Q: What are the target and the starting design, and how do they sit together?

A: The target is aspartate 1-decarboxylase from Bacteria candidate phyla, possibly one domain of it: MQKIILNSKIHRMLVTNKNINYEGSIEIDKEILDLSNIHEGEMVQVVNLNTGERFETYTIAGKPGSRVCALNGGAARKGEIGDLLLIMSYCIIDLDKIETHKPTILIMGEGNEVKAKK

The starting design is a 92-residue helical minibinder: MEEIAREAEEVLENPENLEQVTKLSEKAYALFPEPEGTPEQQRIRKRLARNLRALNWFQVMAARDPKGEKESLKRAEVERKKIKAAKKELDQ

Folding the sequences together gives this model.
Amino acid sequence: MQKIILNSKIHRMLVTNKNINYEGSIEIDKEILDLSNIHEGEMVQVVNLNTGERFETYTIAGKPGSRVCALNGGAARKGEIGDLLLIMSYCIIDLDKIETHKPTILIMGEGNEVKAKK
Amino acid sequence: MEEIAREAEEVLENPENLEQVTKLSEKAYALFPEPEGTPEQQRIRKRLARNLRALNWFQVMAARDPKGEKESLKRAEVERKKIKAAKKELDQ
């Protein structure tokens, strides 16, 4: 039996850019993706902590060190620059591996500085 | 809350003061999850906090990236106008 379980969570990611004319995605600084164990192209669930909006999209890698978080295409309608997001990825694992599974959690600070990794 | 709104006036007059803008933006993070007030006041205060965080982002980017400075300052000015409008709504 397999379960869908949290793989990674980025807490309080600041929206830095919106690009309605780009292909639908969420663009995240490559260094932050690497620290959060989220890969480019990976499906993520996004919760806008300011509005309560929820949506799913895929990630694209932004310039390393830029601290970018861009809402592209249809995702741009789901938030404003300055909003804080919860970004979650999920994985499928065997039931017998759940007890040893440890999700990656990033806590973001001002300007998308990484405040903590758990 | 009145402290953040009061301090916003100082930031609106001196947005290039990165220490002050950053301090106020950090206080705006504390308005998450639920600010005080009526439901309408809560919506306006959430919007004010969003705009303060965005203002801080653009002011910091203007200082860090000379090639993008002009565009970042244009976006910061948009946020300053939004902050002014939100304060006006709170005063009503």
């Amino acid at each position: 039996m397999q379960k869908i379980i949290l793989n990674s969570k980025i807490h309080r990611m600041l929206v830095t850019n919106k690009n309605i004319n780009y292909e639908g995605s969420i663009e995240i600084d490559k260094e932050i993706l690497d620290l959060s164990n989220i890969h480019e192209g990976e499906m993520v669930q996004v919760v806008n902590l300011n509005t309560g909006e929820r949506f799913e999209t895929y990630t694209i890698a932004g310039k390393p060190g830029s601290r970018v978080c861009a809402l592209n295409g249809g995702a741009a309608r789901k938030g404003e620059i300055g909003d804080l997001l919860l970004i979650m990825s999920y994985c499928i694992i065997d039931l017998d591996k759940i007890e040893t599974h440890k999700p990656t959690i990033l806590i973001m600070g001002e300007g998308n500085e990484v405040k903590a990794k758990k | 809350m009145e402290e953040i709104a009061r301090e916003a006036e100082e930031v609106l007059e001196n947005p290039e003061n990165l220490e002050q803008v950053t301090k106020l933006s950090e206080k705006a993070y504390a308005l998450f999850p639920e600010p005080e007030g009526t439901p309408e006041q809560q919506r306006i205060r959430k919007r004010l906090a969003r705009n303060l965080r965005a203002l801080n982002w653009f002011q910091v980017m203007a200082a860090r990236d000379p090639k993008g400075e002009k565009e970042s300052l244009k976006r910061a000015e948009v946020e300053r106008k939004k902050i002014k409008a939100a304060k006006k709504e709170l005063d009503q």

All structures here are computed, and so is every judgment of whether a change helps, harms or preserves binding.

The binder's third helix supplies most contacts. Its Arg50 forms a salt bridge with target Asp83, and its Arg53 hydrogen-bonds to target Asn50 and the Gly82 backbone. Binder Ala54 and Phe58 rest against target Ile81, while binder Trp57 lies across target Leu14, Thr16, Arg67 and Gly111. Target Glu110 meets binder Asn56 and, from the second helix, Ser25 and Tyr29.

Q: Is A5L/W57F/V60I/K84S an upgrade over the starting design for binding?

A: Yes, it's a predicted upgrade, and it becomes the current lead. Binder Phe57 keeps the tryptophan's contacts and adds target Asn112. Binder Ile60, one carbon larger than valine, now reaches target Glu110 and Gly111. Positions 5 and 84 make no lasting contact before or after. Elsewhere, binder Arg75 gains a hydrogen bond to the target's Thr16 backbone, while binder Ser25 and Asn56 lose theirs to Glu110. A better nonpolar fit may explain the gain, but no single change can be credited.

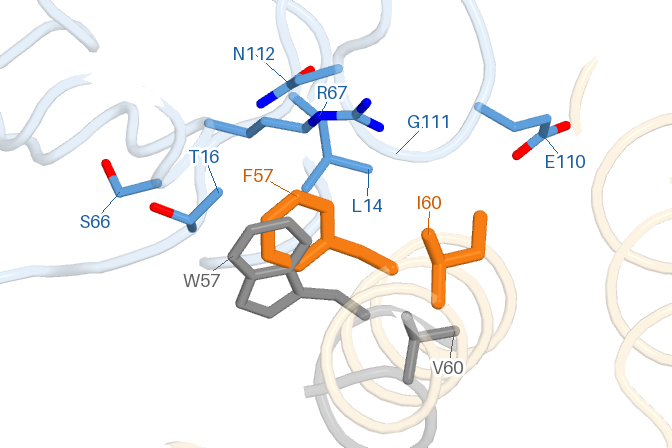
W57F and V60I, with old side chains gray, new ones orange and target residues, including Leu14, Thr16, Glu110 and Asn112, blue. Here and below, any dashes link polar atoms that lie close in one sampled model; the discussion ignores those that don't recur across predictions.

Q: Following Y29R, how does the binder compare with the current lead?

A: It is predicted to bind better, and takes over as the current lead. On the second helix, the tyrosine rested against target Arg12 and Leu84. Arginine keeps the Leu84 contact, hydrogen-bonds to the target's Arg12 and Met108 backbones, and forms a salt bridge with Glu110. Binder Ser25 and Asn56 also regain their bonds to Glu110. A long, positive side chain with several hydrogen-bond donors seems well matched to this cluster of oxygens.

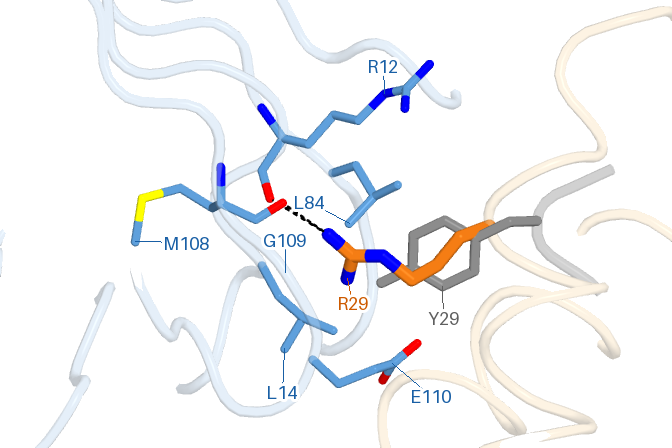
Y29R with target Arg12, Leu84, Met108 and Glu110.

Q: Is the F58L variant expected to keep, gain or lose binding?

A: It's likely to lose binding. Binder Phe58 leans on target Ile81, whereas leucine finds no steady partner, and binder Glu26 loses a backbone hydrogen bond to target Glu110. Leucine is also hydrophobic, but probably lacks the ring's reach.

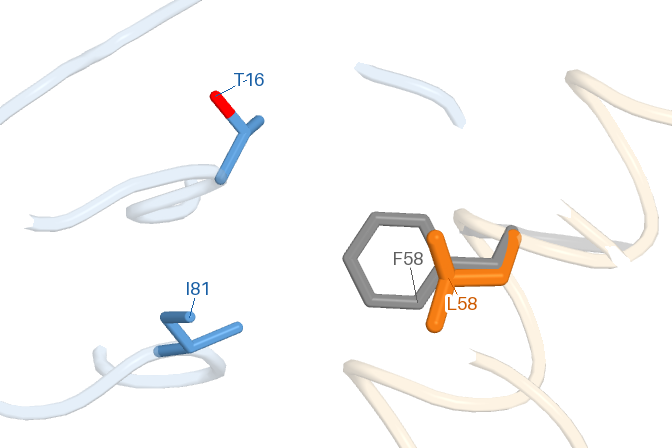
F58L with target Thr16 and Ile81.

Q: Were the binder to carry F32Y, how would it fare?

A: Likely on par with the current lead, which stays. Either ring at this binder loop position sits against target Leu49, and the added hydroxyl finds no partner.

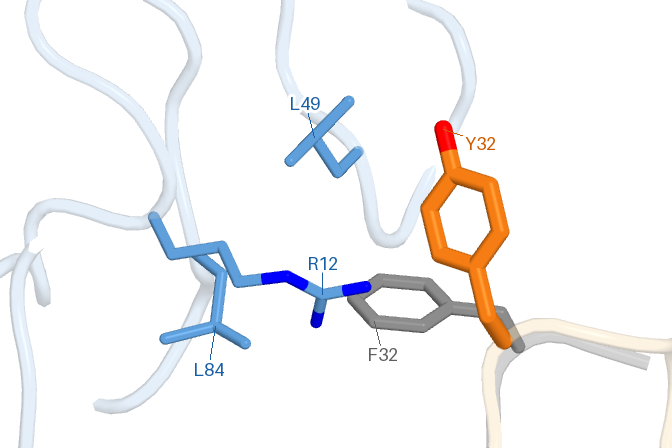
F32Y with target Arg12, Leu49 and Leu84.

Q: Does K46R/R53K/F57L/R75T sacrifice binding strength?

A: Yes, a great deal in the prediction, which offers no reliable bound arrangement. In the current lead, binder Lys46 only grazes target Asn50, but Arg53 bonds to Asn50 and Gly82, Phe57 covers the patch around Leu14, and Arg75 bonds to Thr16. Disturbing those together may be too much, though their shares can't be separated.

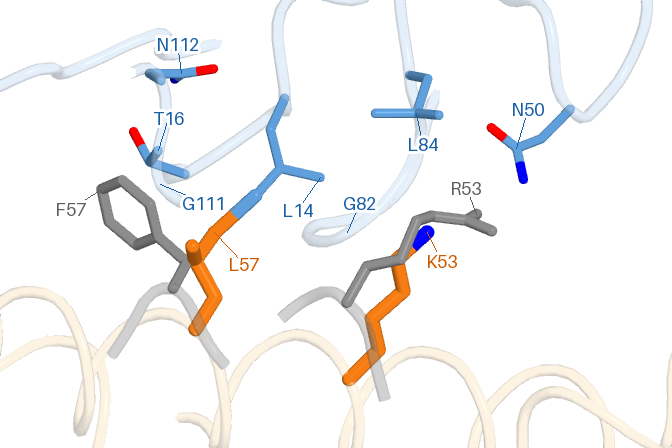
F57L and R53K with target Leu14, Thr16, Asn50 and Gly82.

Q: Is F32Y/I60V/R64L/R75Q an upgrade?

A: No, it's a large predicted downgrade, and the binder can't be placed with confidence. F32Y was neutral alone, so suspicion falls on the others. They shorten binder Ile60 and replace Arg64 and Arg75, which hydrogen-bond to the target backbone at Gly65 and Thr16 respectively.

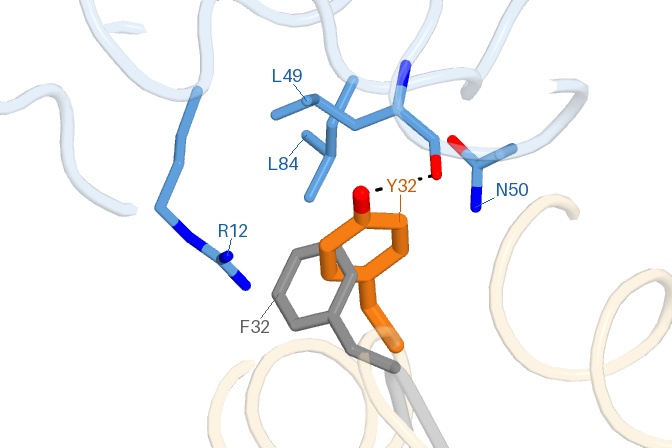
F32Y with target Arg12, Leu49, Asn50 and Leu84.

Q: Following T22V, how does binding compare with the current lead?

A: It's predicted to be worse. On the second helix, Thr22 only brushes target Glu110, while valine presses against it. Binder Glu26 loses its contacts with Glu110, and binder Arg64 its bond to target Gly65. Replacing a hydroxyl with a methyl beside a charged group may unsettle the polar contacts there.

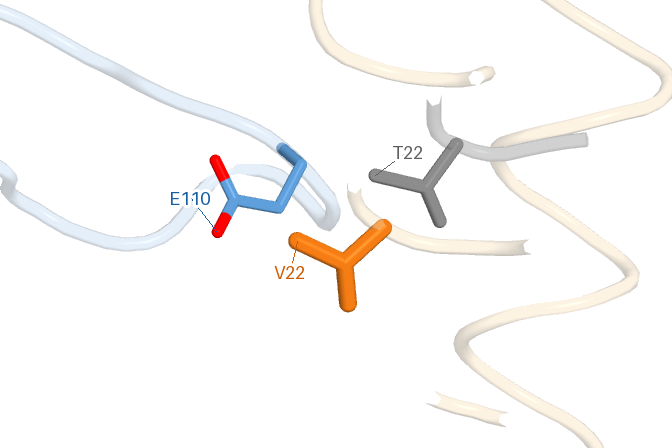
T22V with target Glu110.

Q: Should R50M keep, gain or lose binding?

A: It's likely to lose much of it, with no dependable pose computed. Binder Arg50 lies along target Glu80, Ile81 and Gly82 and pairs with Asp83. Methionine is long and flexible but uncharged, so the missing salt bridge is a plausible cause.

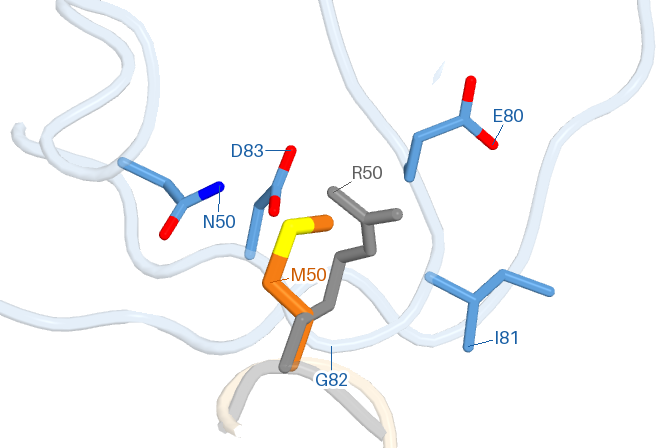
R50M laid onto the current lead's pose, with target Glu80, Ile81, Gly82 and Asp83.

Q: How would a binder carrying S25N/R29K/F58Y/R75N fare?

A: Likely far worse than the current lead. Binder Asn25 still bonds to target Glu110, and Tyr58 keeps Ile81 while adding a bond to the Thr16 backbone, which Asn75 no longer reaches. Binder Lys29 retains the Glu110 salt bridge, but loses arginine's backbone bonds and sits near the target's positive Arg12. Binder Glu26 and Asn56 also let go of Glu110. Charge alone may be insufficient at 29, although this variant doesn't isolate that change.

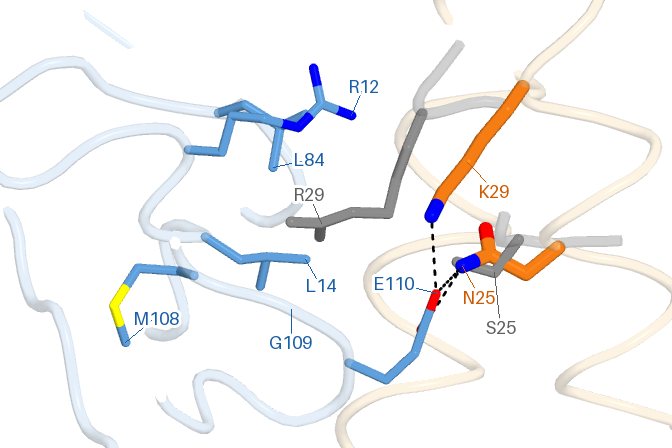
R29K and S25N with target Arg12, Leu84, Met108 and Glu110.

Q: Does R64E sacrifice binding strength?

A: Yes, predicted strength falls sharply. Binder Arg64 lies against target Arg67, despite their shared charge, and hydrogen-bonds to the Gly65 backbone. Glutamate makes a salt bridge with Arg67, but gives up the Gly65 bond and approaches the target's negative Glu113. Binder Glu26 also loses its bond to Glu110. The new charge pair apparently can't repay those costs.

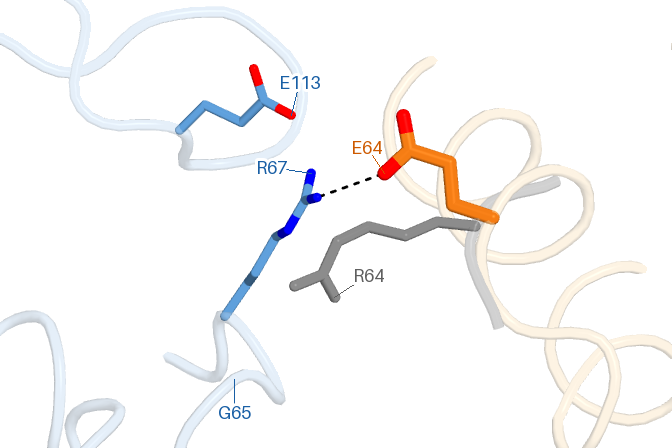
R64E with target Gly65, Arg67 and Glu113.

Q: Is R64P an upgrade over the current lead?

A: No, it's a steep predicted downgrade. Proline keeps neither the bond to target Gly65 nor the contact with Arg67, and may also distort the end of the third helix. Both glutamate and proline forfeit the Gly65 bond, which suggests that it matters.

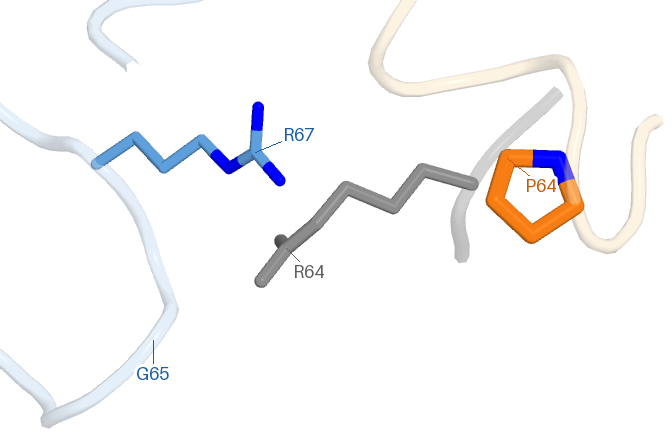
R64P with target Gly65 and Arg67.

Q: Following S25D/F32M/F57Y/R75H, how does the binder compare?

A: It's predicted to bind far worse. Binder Met32 adds contacts with target Asn50 and Leu84, and Tyr57 trades Asn112 for a bond to the Ser66 backbone. However, binder His75 loses target Thr16, and Asp25 replaces serine's hydrogen bond to Glu110 with a glancing contact, while binder Glu26 loses its hold there too. Extra negative charge near Glu110 is one possible cause among several.

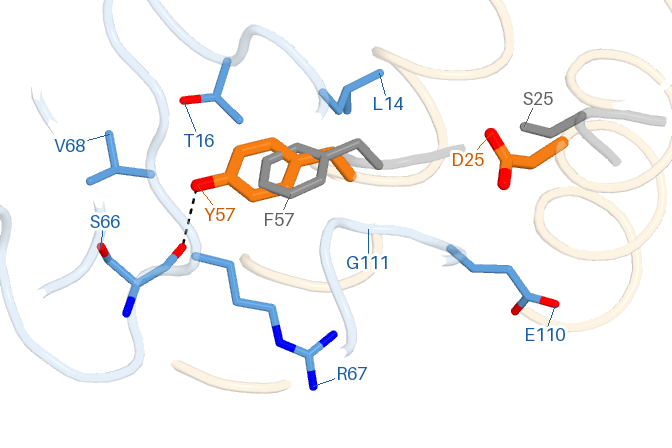
F57Y and S25D with target Leu14, Thr16, Ser66 and Glu110.

Q: Is R53Y expected to keep, gain or lose binding?

A: It's likely to lose heavily. Tyrosine still touches target Leu84, but both of binder Arg53's hydrogen bonds, to Asn50 and the Gly82 backbone, disappear. Nonpolar contact alone seems inadequate here.

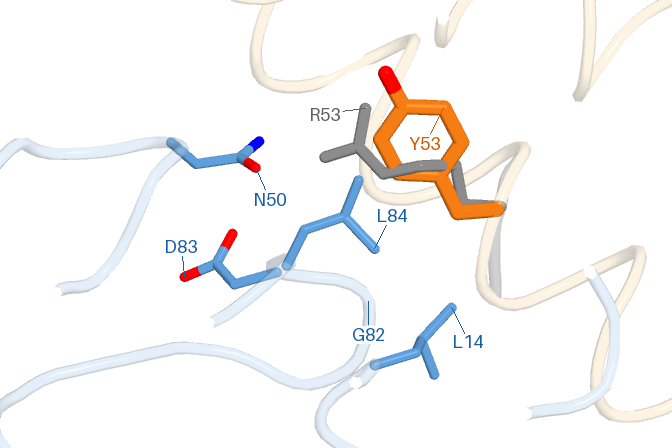
R53Y with target Asn50, Gly82 and Leu84.

Q: Were the binder to carry D91E, how would it do?

A: Likely about as well as the current lead, which remains in place. The charge is unchanged, and neither side chain at this end of the fourth helix has a steady target contact.

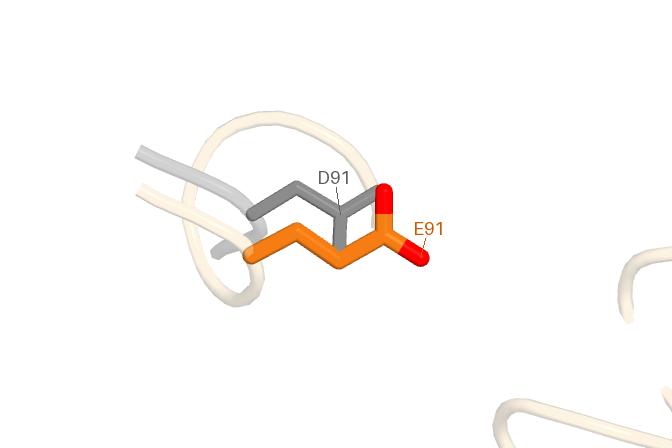
D91E, with no target residue near enough to draw.

Q: Does R53Q cost binding strength?

A: Yes, the predicted cost is large. Glutamine preserves the bond to target Gly82 and the Leu84 contact but misses Asn50, and binder Glu26 and Asn56 lose their bonds to Glu110. Like tyrosine, it lacks both the charge and the Asn50 bond, so arginine's ability to link Asn50 and Gly82 may be what counts.

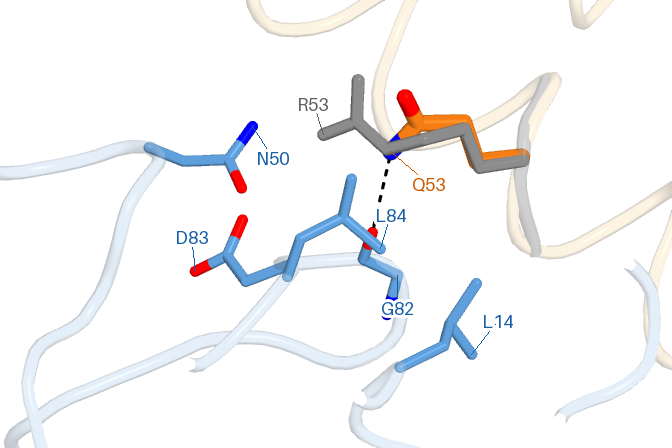
R53Q with target Asn50, Gly82 and Leu84.

Q: Is K87R an upgrade?

A: No, it's predicted to be a sideways move, and isn't kept. One positive residue replaces another on the binder's fourth helix, and neither engages the target.

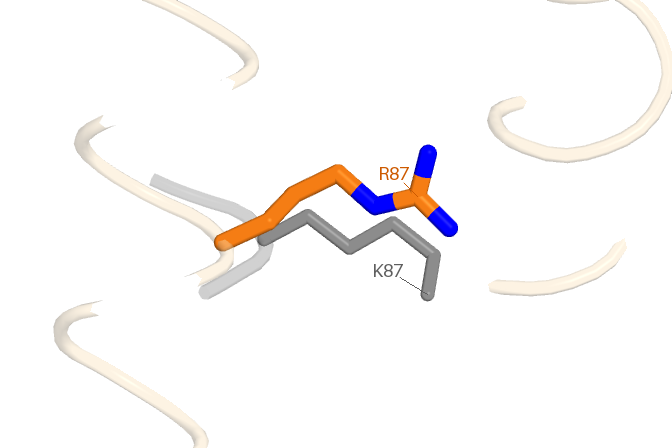
K87R, with no target residue within drawing range.

Q: Following R50Y/R53K/M61Q/E79V, how does binding compare?

A: It's predicted to be far worse, with no trustworthy placement. Binder Met61 had rested on target Arg67, and Glu79 had only skimmed Ile81. Losing both arginines around target Gly82 is the likelier cause, since replacing either alone with other residues is already costly.

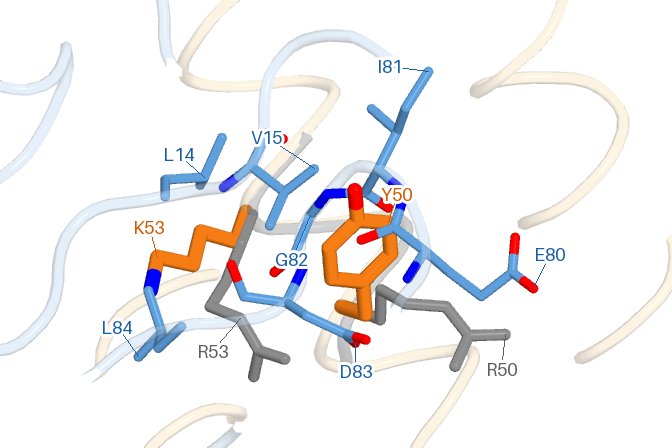
R50Y and R53K laid onto the current lead's pose, with target Glu80, Gly82, Asp83 and Leu84.

Q: Should the R50K variant keep, gain or lose binding?

A: It's likely to lose a lot. Lysine stays against target Glu80 and Gly82, but loses Ile81 and the Asp83 salt bridge. The charge is conserved, so arginine's greater reach and broad, flat tip probably matter too.

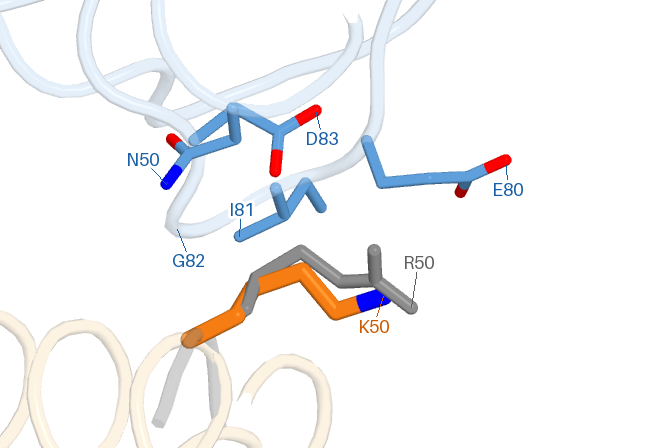
R50K with target Glu80, Ile81, Gly82 and Asp83.

Q: How would the binder fare with R50I?

A: Likely far worse than the current lead, and its position on the target becomes uncertain. Short, branched and nonpolar, isoleucine can't pair with target Asp83. As with methionine and lysine, losing that salt bridge is a reasonable explanation.

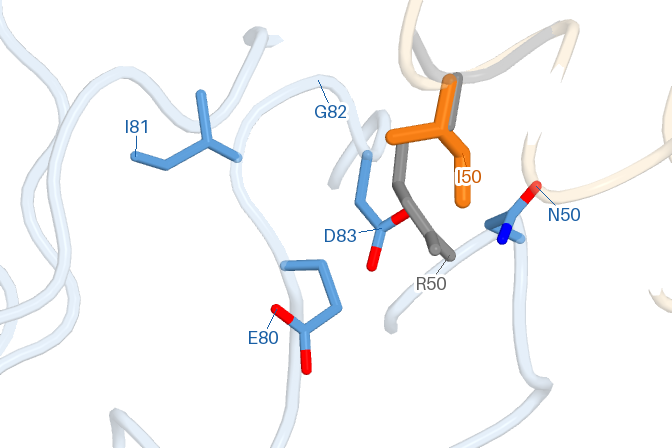
R50I laid onto the current lead's pose, with target Glu80, Ile81, Gly82 and Asp83.

Q: Which design comes out best?

A: The one carrying A5L/Y29R/W57F/V60I/K84S. It is predicted to bind far better than the start, with a confidently modelled interface: MEEILREAEEVLENPENLEQVTKLSEKARALFPEPEGTPEQQRIRKRLARNLRALNFFQIMAARDPKGEKESLKRAEVERKKISAAKKELDQ

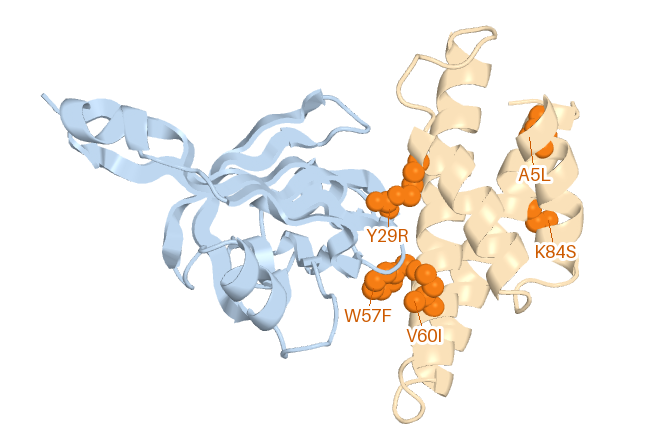
The final complex, with the target pale blue, the binder pale orange and side chains that differ from the start as orange spheres.

Q: What does this target want from a binder?

A: The predictions favor arginines that make specific polar contacts. Binder Arg29 links target Glu110 with the Arg12 and Met108 backbones, Arg50 pairs with Asp83, Arg53 spans Asn50 and Gly82, and Arg64 reaches the Gly65 backbone. Binder Arg75, bonded to target Thr16, may belong with them, but is only ever replaced alongside other changes.

They also favor an aromatic ring at binder position 58 against target Ile81, and accept phenylalanine or tyrosine at 32 against Leu49. Binder Phe57, over target Leu14 and Thr16, and Ile60, against Glu110 and Gly111, are supported only as part of a group. Around target Glu110, the favored design keeps polar partners, including binder Thr22, Ser25 and Asn56. Conservative swaps at binder positions 87 and 91 make little difference.

The predictions argue against treating lysine as equivalent to arginine, against trading polar contacts for hydrophobic bulk, and against giving up the Gly65 backbone bond for a salt bridge with target Arg67.